# Designing a minibinder for a Marinobacter solute-binding protein

The target was a family 3 bacterial extracellular solute-binding protein from Marinobacter.

Target sequence: MLTIKRFYAWILAALLMLPAGTVAEQSDQIKITAIFDEPTTAAGFAILKQAYQRLGVDASILITPSRRALMMAETGLVDGDLFRIKRVAQLYPNLIRVEHPLLHGTLKAVVRKNEEHFLALPPEPSRAVAVRRGIIISELTAQNMGMIPVYANSNAQALSLLESKRVDVALFTFVAQFSPLKQKDLANIHIIEEPLAAYDLYHYLNRRHWKLANALPEVLKQLEEEGIKEEILEDFRERQGEWGTQQ

Starting binder sequence: DDDDDLDDAIDALYALFARAGHSDAGLDVIADGIDHMRSVRDEDPDAYRALLEAAIEILTLLLENGRASPRVARRIEAIRERVERLYRAQ

A model of the two together, with the target as the first chain:
Amino acid sequence: MLTIKRFYAWILAALLMLPAGTVAEQSDQIKITAIFDEPTTAAGFAILKQAYQRLGVDASILITPSRRALMMAETGLVDGDLFRIKRVAQLYPNLIRVEHPLLHGTLKAVVRKNEEHFLALPPEPSRAVAVRRGIIISELTAQNMGMIPVYANSNAQALSLLESKRVDVALFTFVAQFSPLKQKDLANIHIIEEPLAAYDLYHYLNRRHWKLANALPEVLKQLEEEGIKEEILEDFRERQGEWGTQQ
Amino acid sequence: DDDDDLDDAIDALYALFARAGHSDAGLDVIADGIDHMRSVRDEDPDAYRALLEAAIEILTLLLENGRASPRVARRIEAIRERVERLYRAQ
Repeated sequence: MLTIKRFYAWILAALLMLPAGTVAEQSDQIKITAIFDEPTTAAGFAILKQAYQRLGVDASILITPSRRALMMAETGLVDGDLFRIKRVAQLYPNLIRVEHPLLHGTLKAVVRKNEEHFLALPPEPSRAVAVRRGIIISELTAQNMGMIPVYANSNAQALSLLESKRVDVALFTFVAQFSPLKQKDLANIHIIEEPLAAYDLYHYLNRRHWKLANALPEVLKQLEEEGIKEEILEDFRERQGEWGTQQ
Repeated sequence: DDDDDLDDAIDALYALFARAGHSDAGLDVIADGIDHMRSVRDEDPDAYRALLEAAIEILTLLLENGRASPRVARRIEAIRERVERLYRAQ
């Protein structure tokens, strides 16, 4: 019998016996979780850090696996999560969406060169698609299309599944016009130009930070109107080869 | 598989400690949880080491978020020191 399963059962029982805790509101320092996704993570944090600095807040990030990151933010173990799609507010009731988009992204299908027909097929039960684990828009889109996800832990692994013919389609996110793929890899693949989804990414805070969540949208709007957001994004786009964008 | 079971247990440990780390009764539950991890040690020492490592990280985050009273924080520190000793013994 697996002893780890017994320990897991004990944890679940202990959780049922604990009362809901109260949360003190107080901080001029904010720690937030983020997934590993460079340069997108660094660029998004650079924008957000400027917004927090205008409010007198020092922000820092902790790289964490996607689902754990959201759980840590929702329980209040950390203060928030860097950015997620709009739907996360419905899935995590203790998270408040900061109501001004931080970044914009598109989800695109990628196939091997000369195999564009694989995407044209309607949703069918047996079609496999490479999806990066913890990229919620990719996971939801594969499900909505009736495709069977084959999970990858990186952009490089998702591409490898495609190139080795383990899948015929792979889904990649193109956030803020950052490419998830290296130039050298483009020779053997085709990116389907029409996106499967277009979406905004929002910063999220634990409910105890409702005052910050209410104050940040105007600050983010001001950064955008002043051109600071786009200046930051262009700096990262120009240096994309230096940031290890190979995932 | 066994890796998925360990990840589920670690995620649940984060949830338990995050909820429990604010009161004396909750800290008693955390201490009991650390004792209960010993049931994993003999059959899966790598999983035990991973659980101890996760516990250290969670207890550190509880201290860093600044929400504990000074007395509760001292208890969290004592528990973390105990977990650190257990980890080093592995």

Nothing was measured in a lab: every structure and outcome was a computed prediction.

## Step 1

The binder received glutamine in place of His36, isoleucine in place of Val40 and threonine in place of Asn65. In helix 2, His36 had touched target Phe7 and Trp10, and Val40 target Thr3, Ile4 and Phe7. Asn65, in helix 3, had grazed target Gly76 and Leu77.

For these mutations, predicted binding was lower. Gln36 and Ile40 kept the same partners, while Thr65 lost target Gly76 and binder Ala9 lost target Ile4. No single cause stood out. The starting design remained the template, meaning the best design so far.

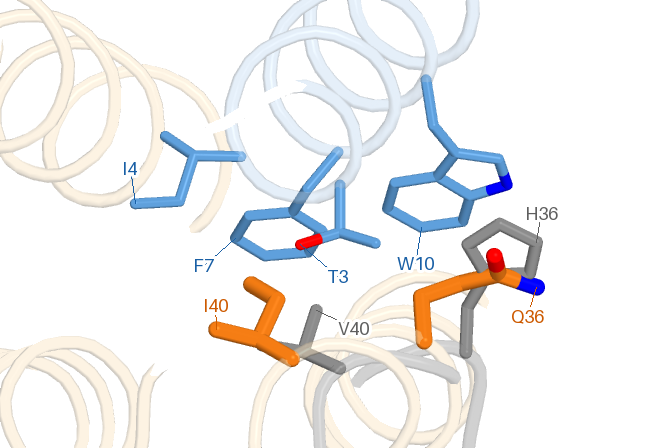
Isoleucine in place of Val40 and glutamine in place of His36, with old side chains gray, new ones orange, and target Thr3, Ile4, Phe7 and Trp10 blue. The close-ups each come from a single predicted structure, whose polar contacts are dashed; the text counts only contacts that most of the models share.

## Step 2

Isoleucine went in place of Tyr14, a helix 1 residue that had rested against target Arg68, Met71, Met72 and Leu77.

Put simply, the binder was predicted to stick more tightly. Ile14 kept all those partners but Leu77. Binder Glu57 replaced binder Asp11 as the salt-bridge partner of target Arg68, and binder Glu57 and Leu61 reached target Met72. The smaller hydrophobic side chain probably let helix 3 settle against this patch. This became the template.

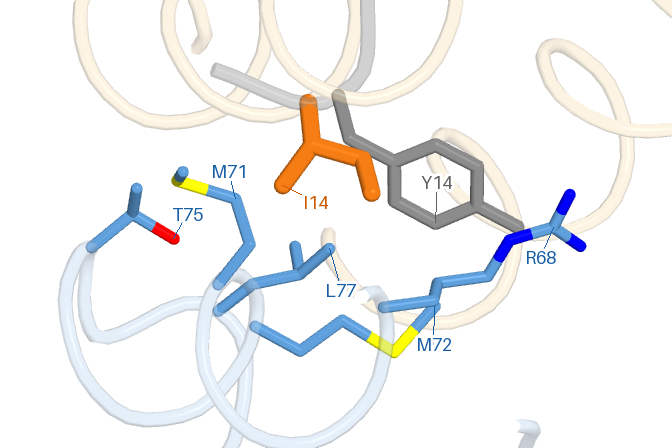
Isoleucine in place of Tyr14, with target Arg68, Met71, Met72, Thr75 and Leu77.

## Step 3

This step put lysine in place of Ile14, leucine in place of Arg19 and isoleucine in place of Gly33. Ile14 had covered the target's methionine patch, Arg19 had touched target Leu18 and hydrogen-bonded to the Leu15 backbone, and Gly33 had brushed target Phe7 and Trp10.

Upon these mutations, the complex was expected to form far less readily. The binder could not be placed reliably, so the cause was uncertain. A buried charge, a lost hydrogen bond and crowding were all plausible.

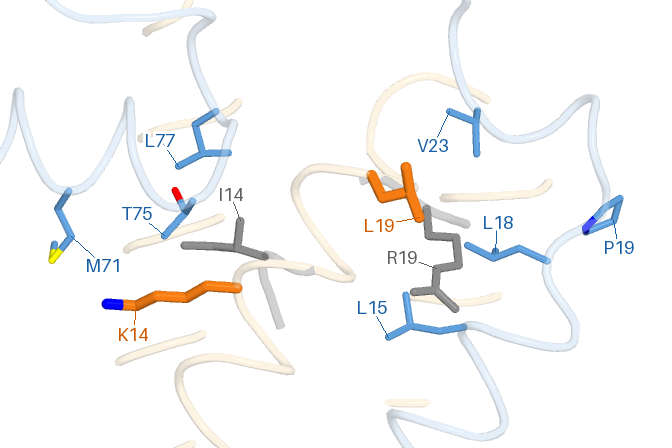
Leucine in place of Arg19 and lysine in place of Ile14, with target Leu15, Leu18, Met71 and Thr75.

## Step 4

Valine was tried in place of Ala9, which had touched target Ile4 from helix 1.

Versus the template, the variant was predicted to bind about equally well. Val9 added target Phe7 and Tyr8, but binder Leu13 lost target Ile11 and binder Val40 lost target Ile4. Gains and losses may have cancelled, and alanine stayed.

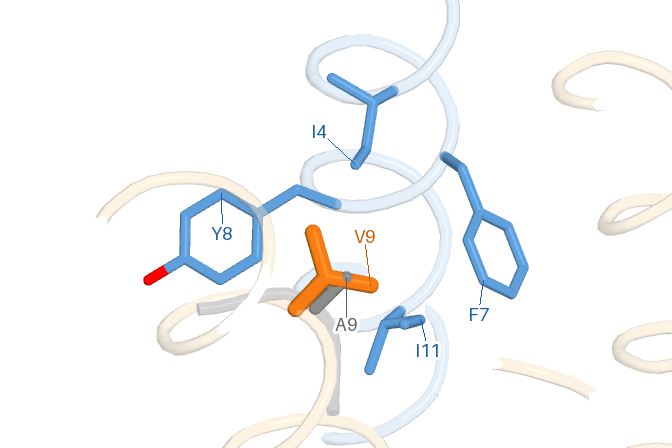
Valine in place of Ala9, with target Ile4, Phe7, Tyr8 and Ile11.

## Step 5

The mutations were methionine in place of Leu6, tryptophan in place of His36 and valine in place of Glu57. Leu6 had grazed target Ile4, His36 had met target Phe7 and Trp10, and Glu57 had engaged target Arg68 and Met72.

This variant was a worse predicted binder than the template. Trp36 added target Arg6, but Val57 gave up the salt bridge and scarcely reached Met72. Leaving target Arg68 without that polar partner may have hurt, though the mutation was not tested alone.

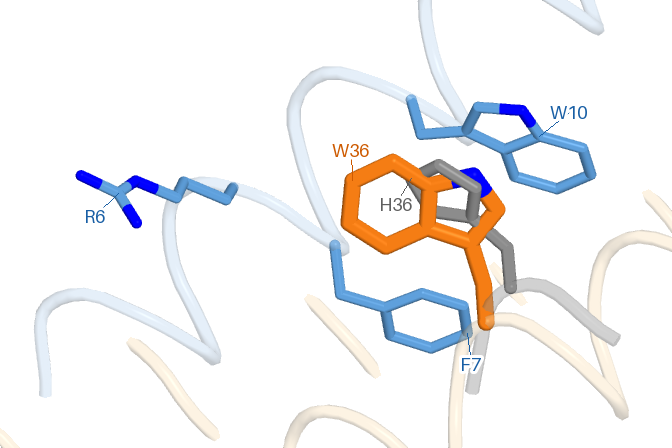
Tryptophan in place of His36, with target Arg6, Phe7 and Trp10.

## Step 6

Tyrosine went in place of Leu6, which had made only slight contact with target Ile4 from helix 1.

For this mutation, computed binding was roughly steady. Tyr6 merely skimmed target Ile4 and Arg68, suggesting a peripheral position. Binder Asp5 gained a salt bridge to target Lys5, without evident benefit.

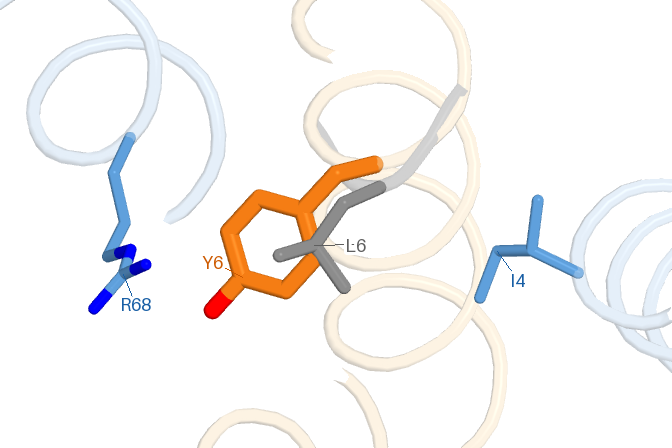
Tyrosine in place of Leu6, with target Ile4 and Arg68.

## Step 7

Aspartate was put in place of Ala9, the neighbour of target Ile4.

In short, the binder was expected to stick much as before. Asp9 leaned on target Tyr8 instead. Its charge was perhaps tolerated because the site was partly open to water.

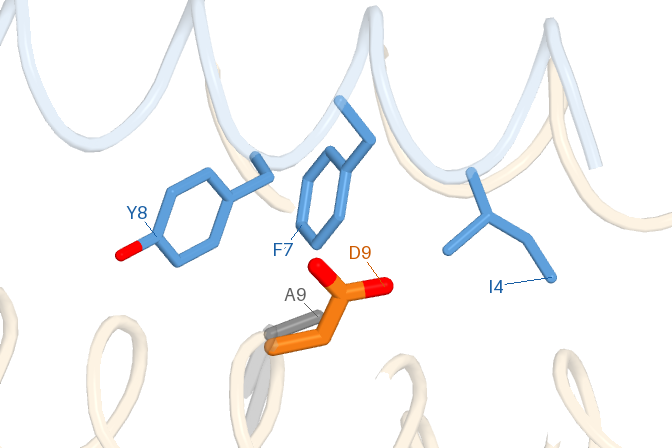
Aspartate in place of Ala9, with target Ile4, Phe7 and Tyr8.

## Step 8

Valine went in place of Glu43, which had lain against target Thr3 from helix 2.

Upon this mutation, the modelled complex formed about as readily. Val43 still touched Thr3, so that contact apparently needed no charge.

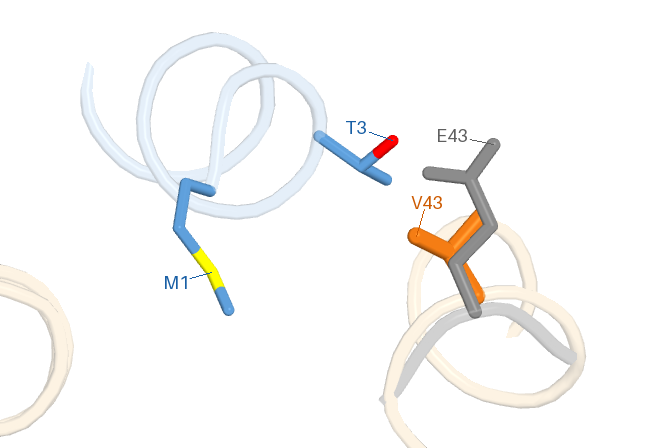
Valine in place of Glu43, with target Met1 and Thr3.

## Step 9

The binder received glutamate in place of Asp5, alanine in place of Asp32 and glutamine in place of Glu57. Asp5 had touched target Ile4 and Lys5, Asp32 target Trp10, and Glu57 target Arg68 and Met72.

Versus the template, this combination was predicted to bind better. Glu5 formed a salt bridge with target Lys5, Ala32 stayed against Trp10, and Gln57 hydrogen-bonded to Arg68 while keeping Met72. Longer reach at position 5 or less charge beside hydrophobic target residues could have helped. All three mutations entered the template.

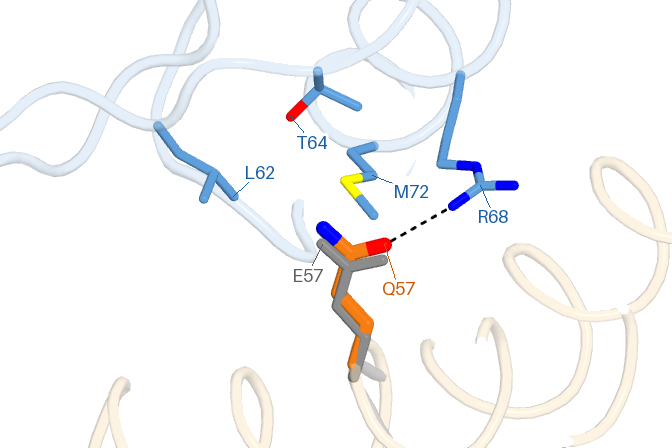
Glutamine in place of Glu57, with target Leu62, Thr64, Arg68 and Met72.

## Step 10

Tyrosine returned in place of Ile14, which by then touched target Arg68, Met71, Met72 and Thr75.

The variant was a far worse predicted binder than the template. Tyr14 exchanged target Thr75 for Leu77. Binder Asp11 again paired with target Arg68, and binder Gln57 lost its hydrogen bond. As step 2 had suggested, the bulky ring seemed to disturb the arrangement around it.

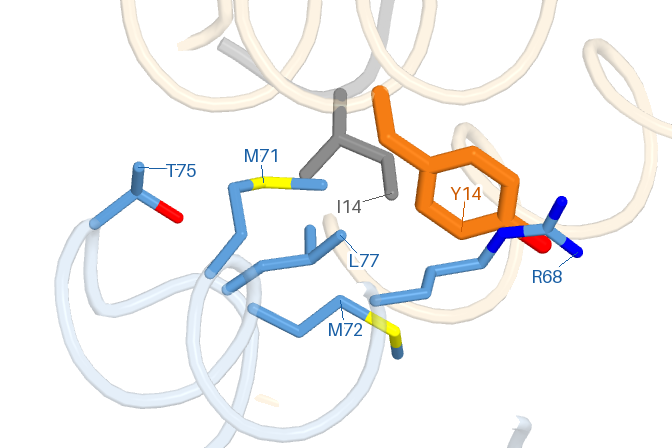
Tyrosine in place of Ile14, with target Arg68, Met71, Met72, Thr75 and Leu77.

## Step 11

This step put asparagine in place of Asp11, lysine in place of Ala15 and glycine in place of the binder's loop residue Arg67. Asp11 had touched target Met71 and formed a salt bridge with target Arg67. Ala15 had brushed target Leu15 and Thr75, and binder Arg67 had sat near the similarly charged target Arg208.

For these mutations, predicted binding was about level. Asn11 lost the salt bridge, Lys15 lay against target Leu15 and Met71, and Gly67 removed a likely repulsion. These effects may have balanced out.

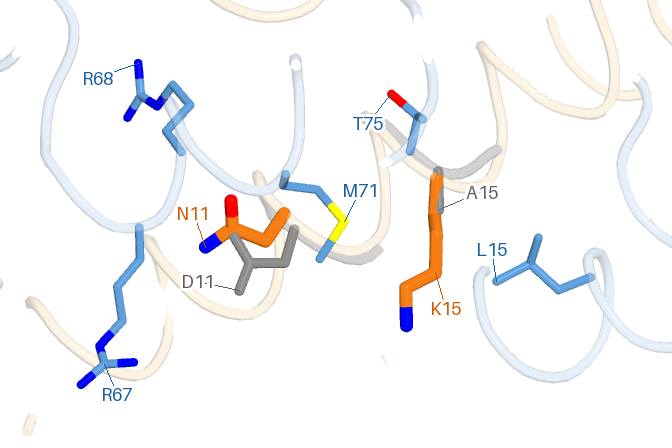
Asparagine in place of Asp11 and lysine in place of Ala15, with target Leu15, Arg67 and Met71.

## Step 12

The mutations were lysine in place of Ala18, isoleucine in place of Val29 and aspartate in place of Glu43. Ala18 had grazed target Thr75 and Leu77, and Val29 target Trp10, Ala14 and Leu18. Glu43 had touched target Met1 and hydrogen-bonded to Thr3.

Put simply, the binder was predicted to stick far less tightly. No dependable bound structure emerged. A charge beside target Leu77 was one possible cause, but the other mutations could not be excluded.

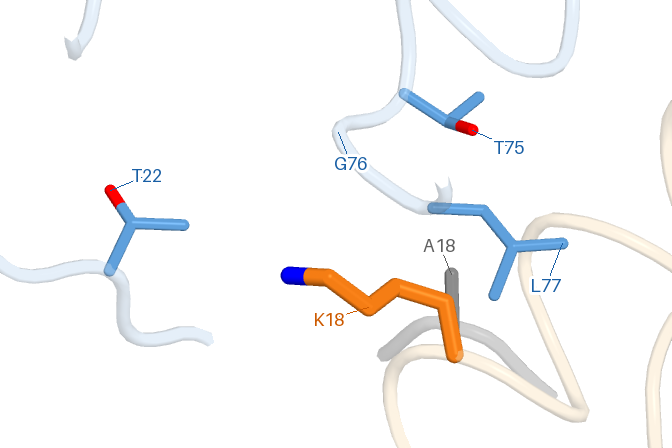
Lysine in place of Ala18, with target Thr75, Gly76 and Leu77.

## Step 13

Tyrosine in place of Ile14 was combined with isoleucine in place of Val40 and alanine in place of Ile58. Ile14 had covered the target's methionine patch, Val40 had met target Ile4 and Phe7, and Ile58, in helix 3, target Leu77.

Upon these mutations, the complex was expected to form less readily. Ile40 and Ala58 kept their partners, while Tyr14 lost target Met71 and Thr75 and gained Leu77. Step 10 made tyrosine the likely cause, although the contacts did not explain the smaller drop here.

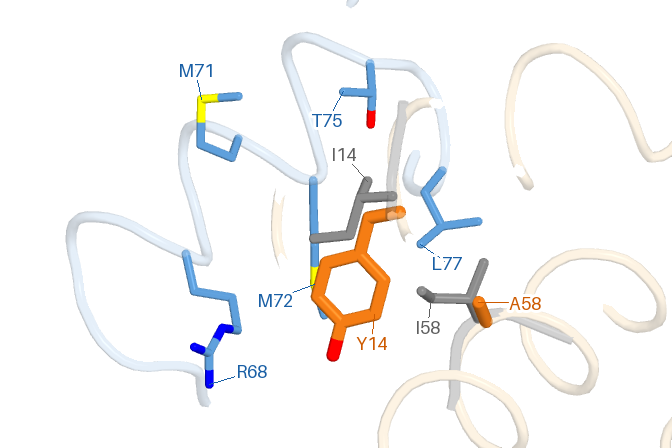
Tyrosine in place of Ile14 and alanine in place of Ile58, with target Arg68, Met71, Met72 and Leu77.

## Step 14

Glycine went in place of Ala9, then in light contact with target Ile4, Phe7, Tyr8 and Ile11.

Versus the template, it was computed to bind about equally well. Gly9 still skimmed all but Ile11. With valine and aspartate also tolerated, this side chain appeared to matter little.

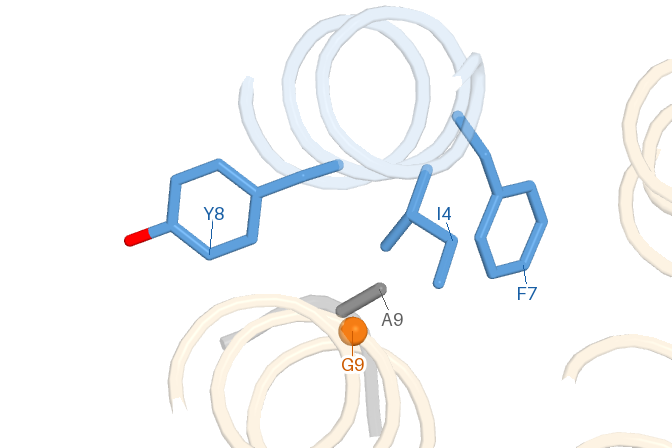
Glycine in place of Ala9, with target Ile4, Phe7 and Tyr8.

## Step 15

The binder received glutamate in place of Asp3, valine in place of Ala18 and glutamine in place of Asn65. Asp3 had lacked a lasting partner, Ala18 had just reached target Thr75 and Leu77, and Asn65 had grazed Leu77.

This variant was a better predicted binder than the template. Glu3 formed a salt bridge with target Arg133, Val18 settled onto target Thr75 and Leu77, and Gln65 hydrogen-bonded to the backbone of target Gly76 and Leu77. Each kept its chemistry while growing slightly, plausibly closing a gap, but none could be credited alone. All three joined the template.

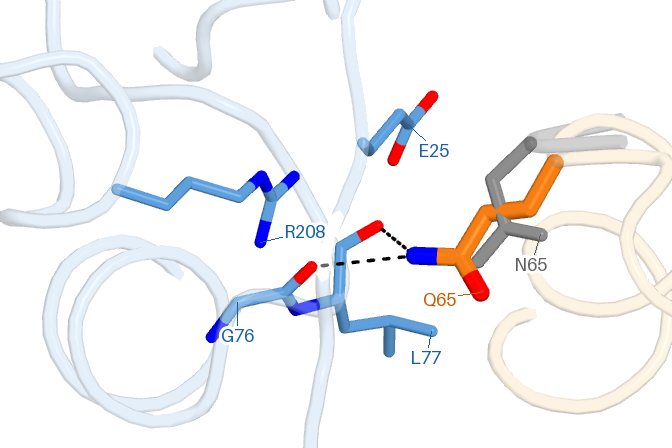
Glutamine in place of Asn65, with target Glu25, Gly76, Leu77 and Arg208.

## Step 16

This step put glutamate in place of both Asp2 and Asp7, and glutamine in place of His36. Asp2 had brushed target Met1, Asp7 had touched target Arg67, and His36 target Phe7 and Trp10.

For these mutations, modelled binding was essentially steady. Glu2 met target Met1 more fully, and the others kept their partners, which probably explained the similar result. The template stayed.

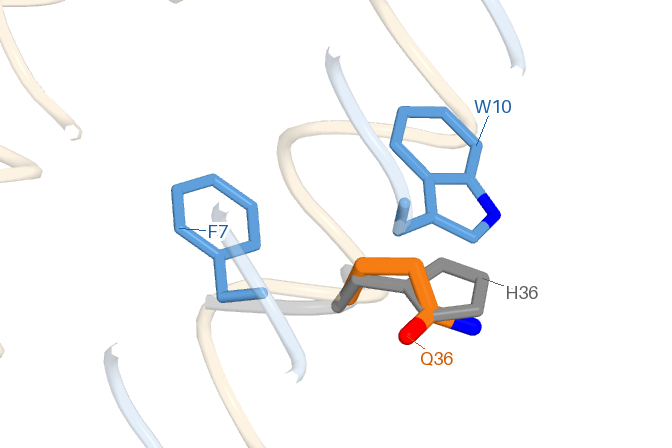
Glutamine in place of His36, with target Phe7 and Trp10.

## Step 17

The mutations were tyrosine in place of Glu3, leucine in place of Ala32 and tyrosine in place of Glu43. The old residues had contacted target Arg133, Trp10 and Thr3, respectively.

In short, the binder was predicted to stick much as before. All three partners remained, although Tyr3 could not keep the salt bridge. Its ring lying against the arginine may have compensated. The mutations were not kept.

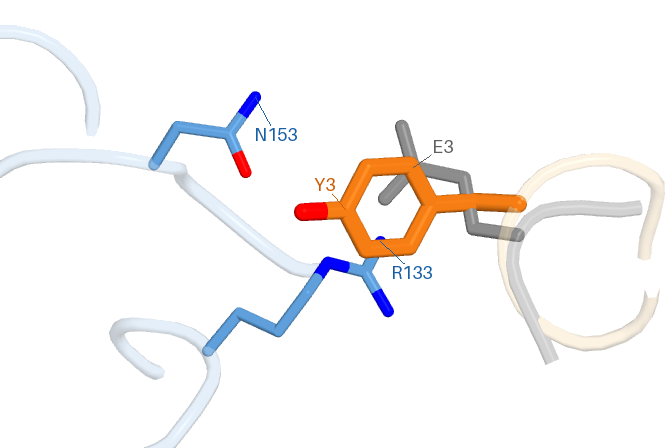
Tyrosine in place of Glu3, with target Arg133 and Asn153.

## The final design and what the target wanted

The best design came from step 15 and was predicted to bind far better than the start. Its new residues were Glu3, Glu5, Ile14, Val18, Ala32, Gln57 and Gln65.

Final binder sequence: DDEDELDDAIDALIALFVRAGHSDAGLDVIAAGIDHMRSVRDEDPDAYRALLEAAIQILTLLLEQGRASPRVARRIEAIRERVERLYRAQ

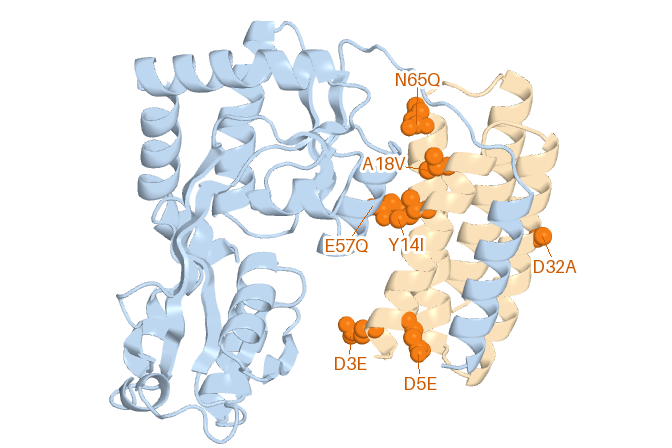
The final complex, with the target pale blue, the binder pale orange and side chains that differ from the start as orange spheres.

The predictions favored hydrophobic cover over two target surfaces. Binder Ala12, Leu13, Leu16, Met37, Val40 and Leu51 lined the target helix spanning Ile4 to Leu15. Binder Ile14, Val18, Ile58, Leu61 and Leu62 covered target Met71, Met72, Thr75 and Leu77. The clearest preference, and the only one isolated by single mutations, was for compact, branched isoleucine over tyrosine at position 14.

Around these surfaces, the favored designs had polar side chains long enough to reach their partners: glutamine at 57 for target Arg68, glutamine at 65 for the target backbone at Gly76 and Leu77, and glutamate at 5 for target Lys5. These arrived in groups, as did Val18, so their individual worth remained uncertain. Binder positions 3, 6, 9 and 43 accepted varied chemistry.

Besides tyrosine at 14, the predictions disfavored combinations that put lysine at 14 or 18, facing the hydrophobic patch, or that removed the polar side chains at 19 or 57.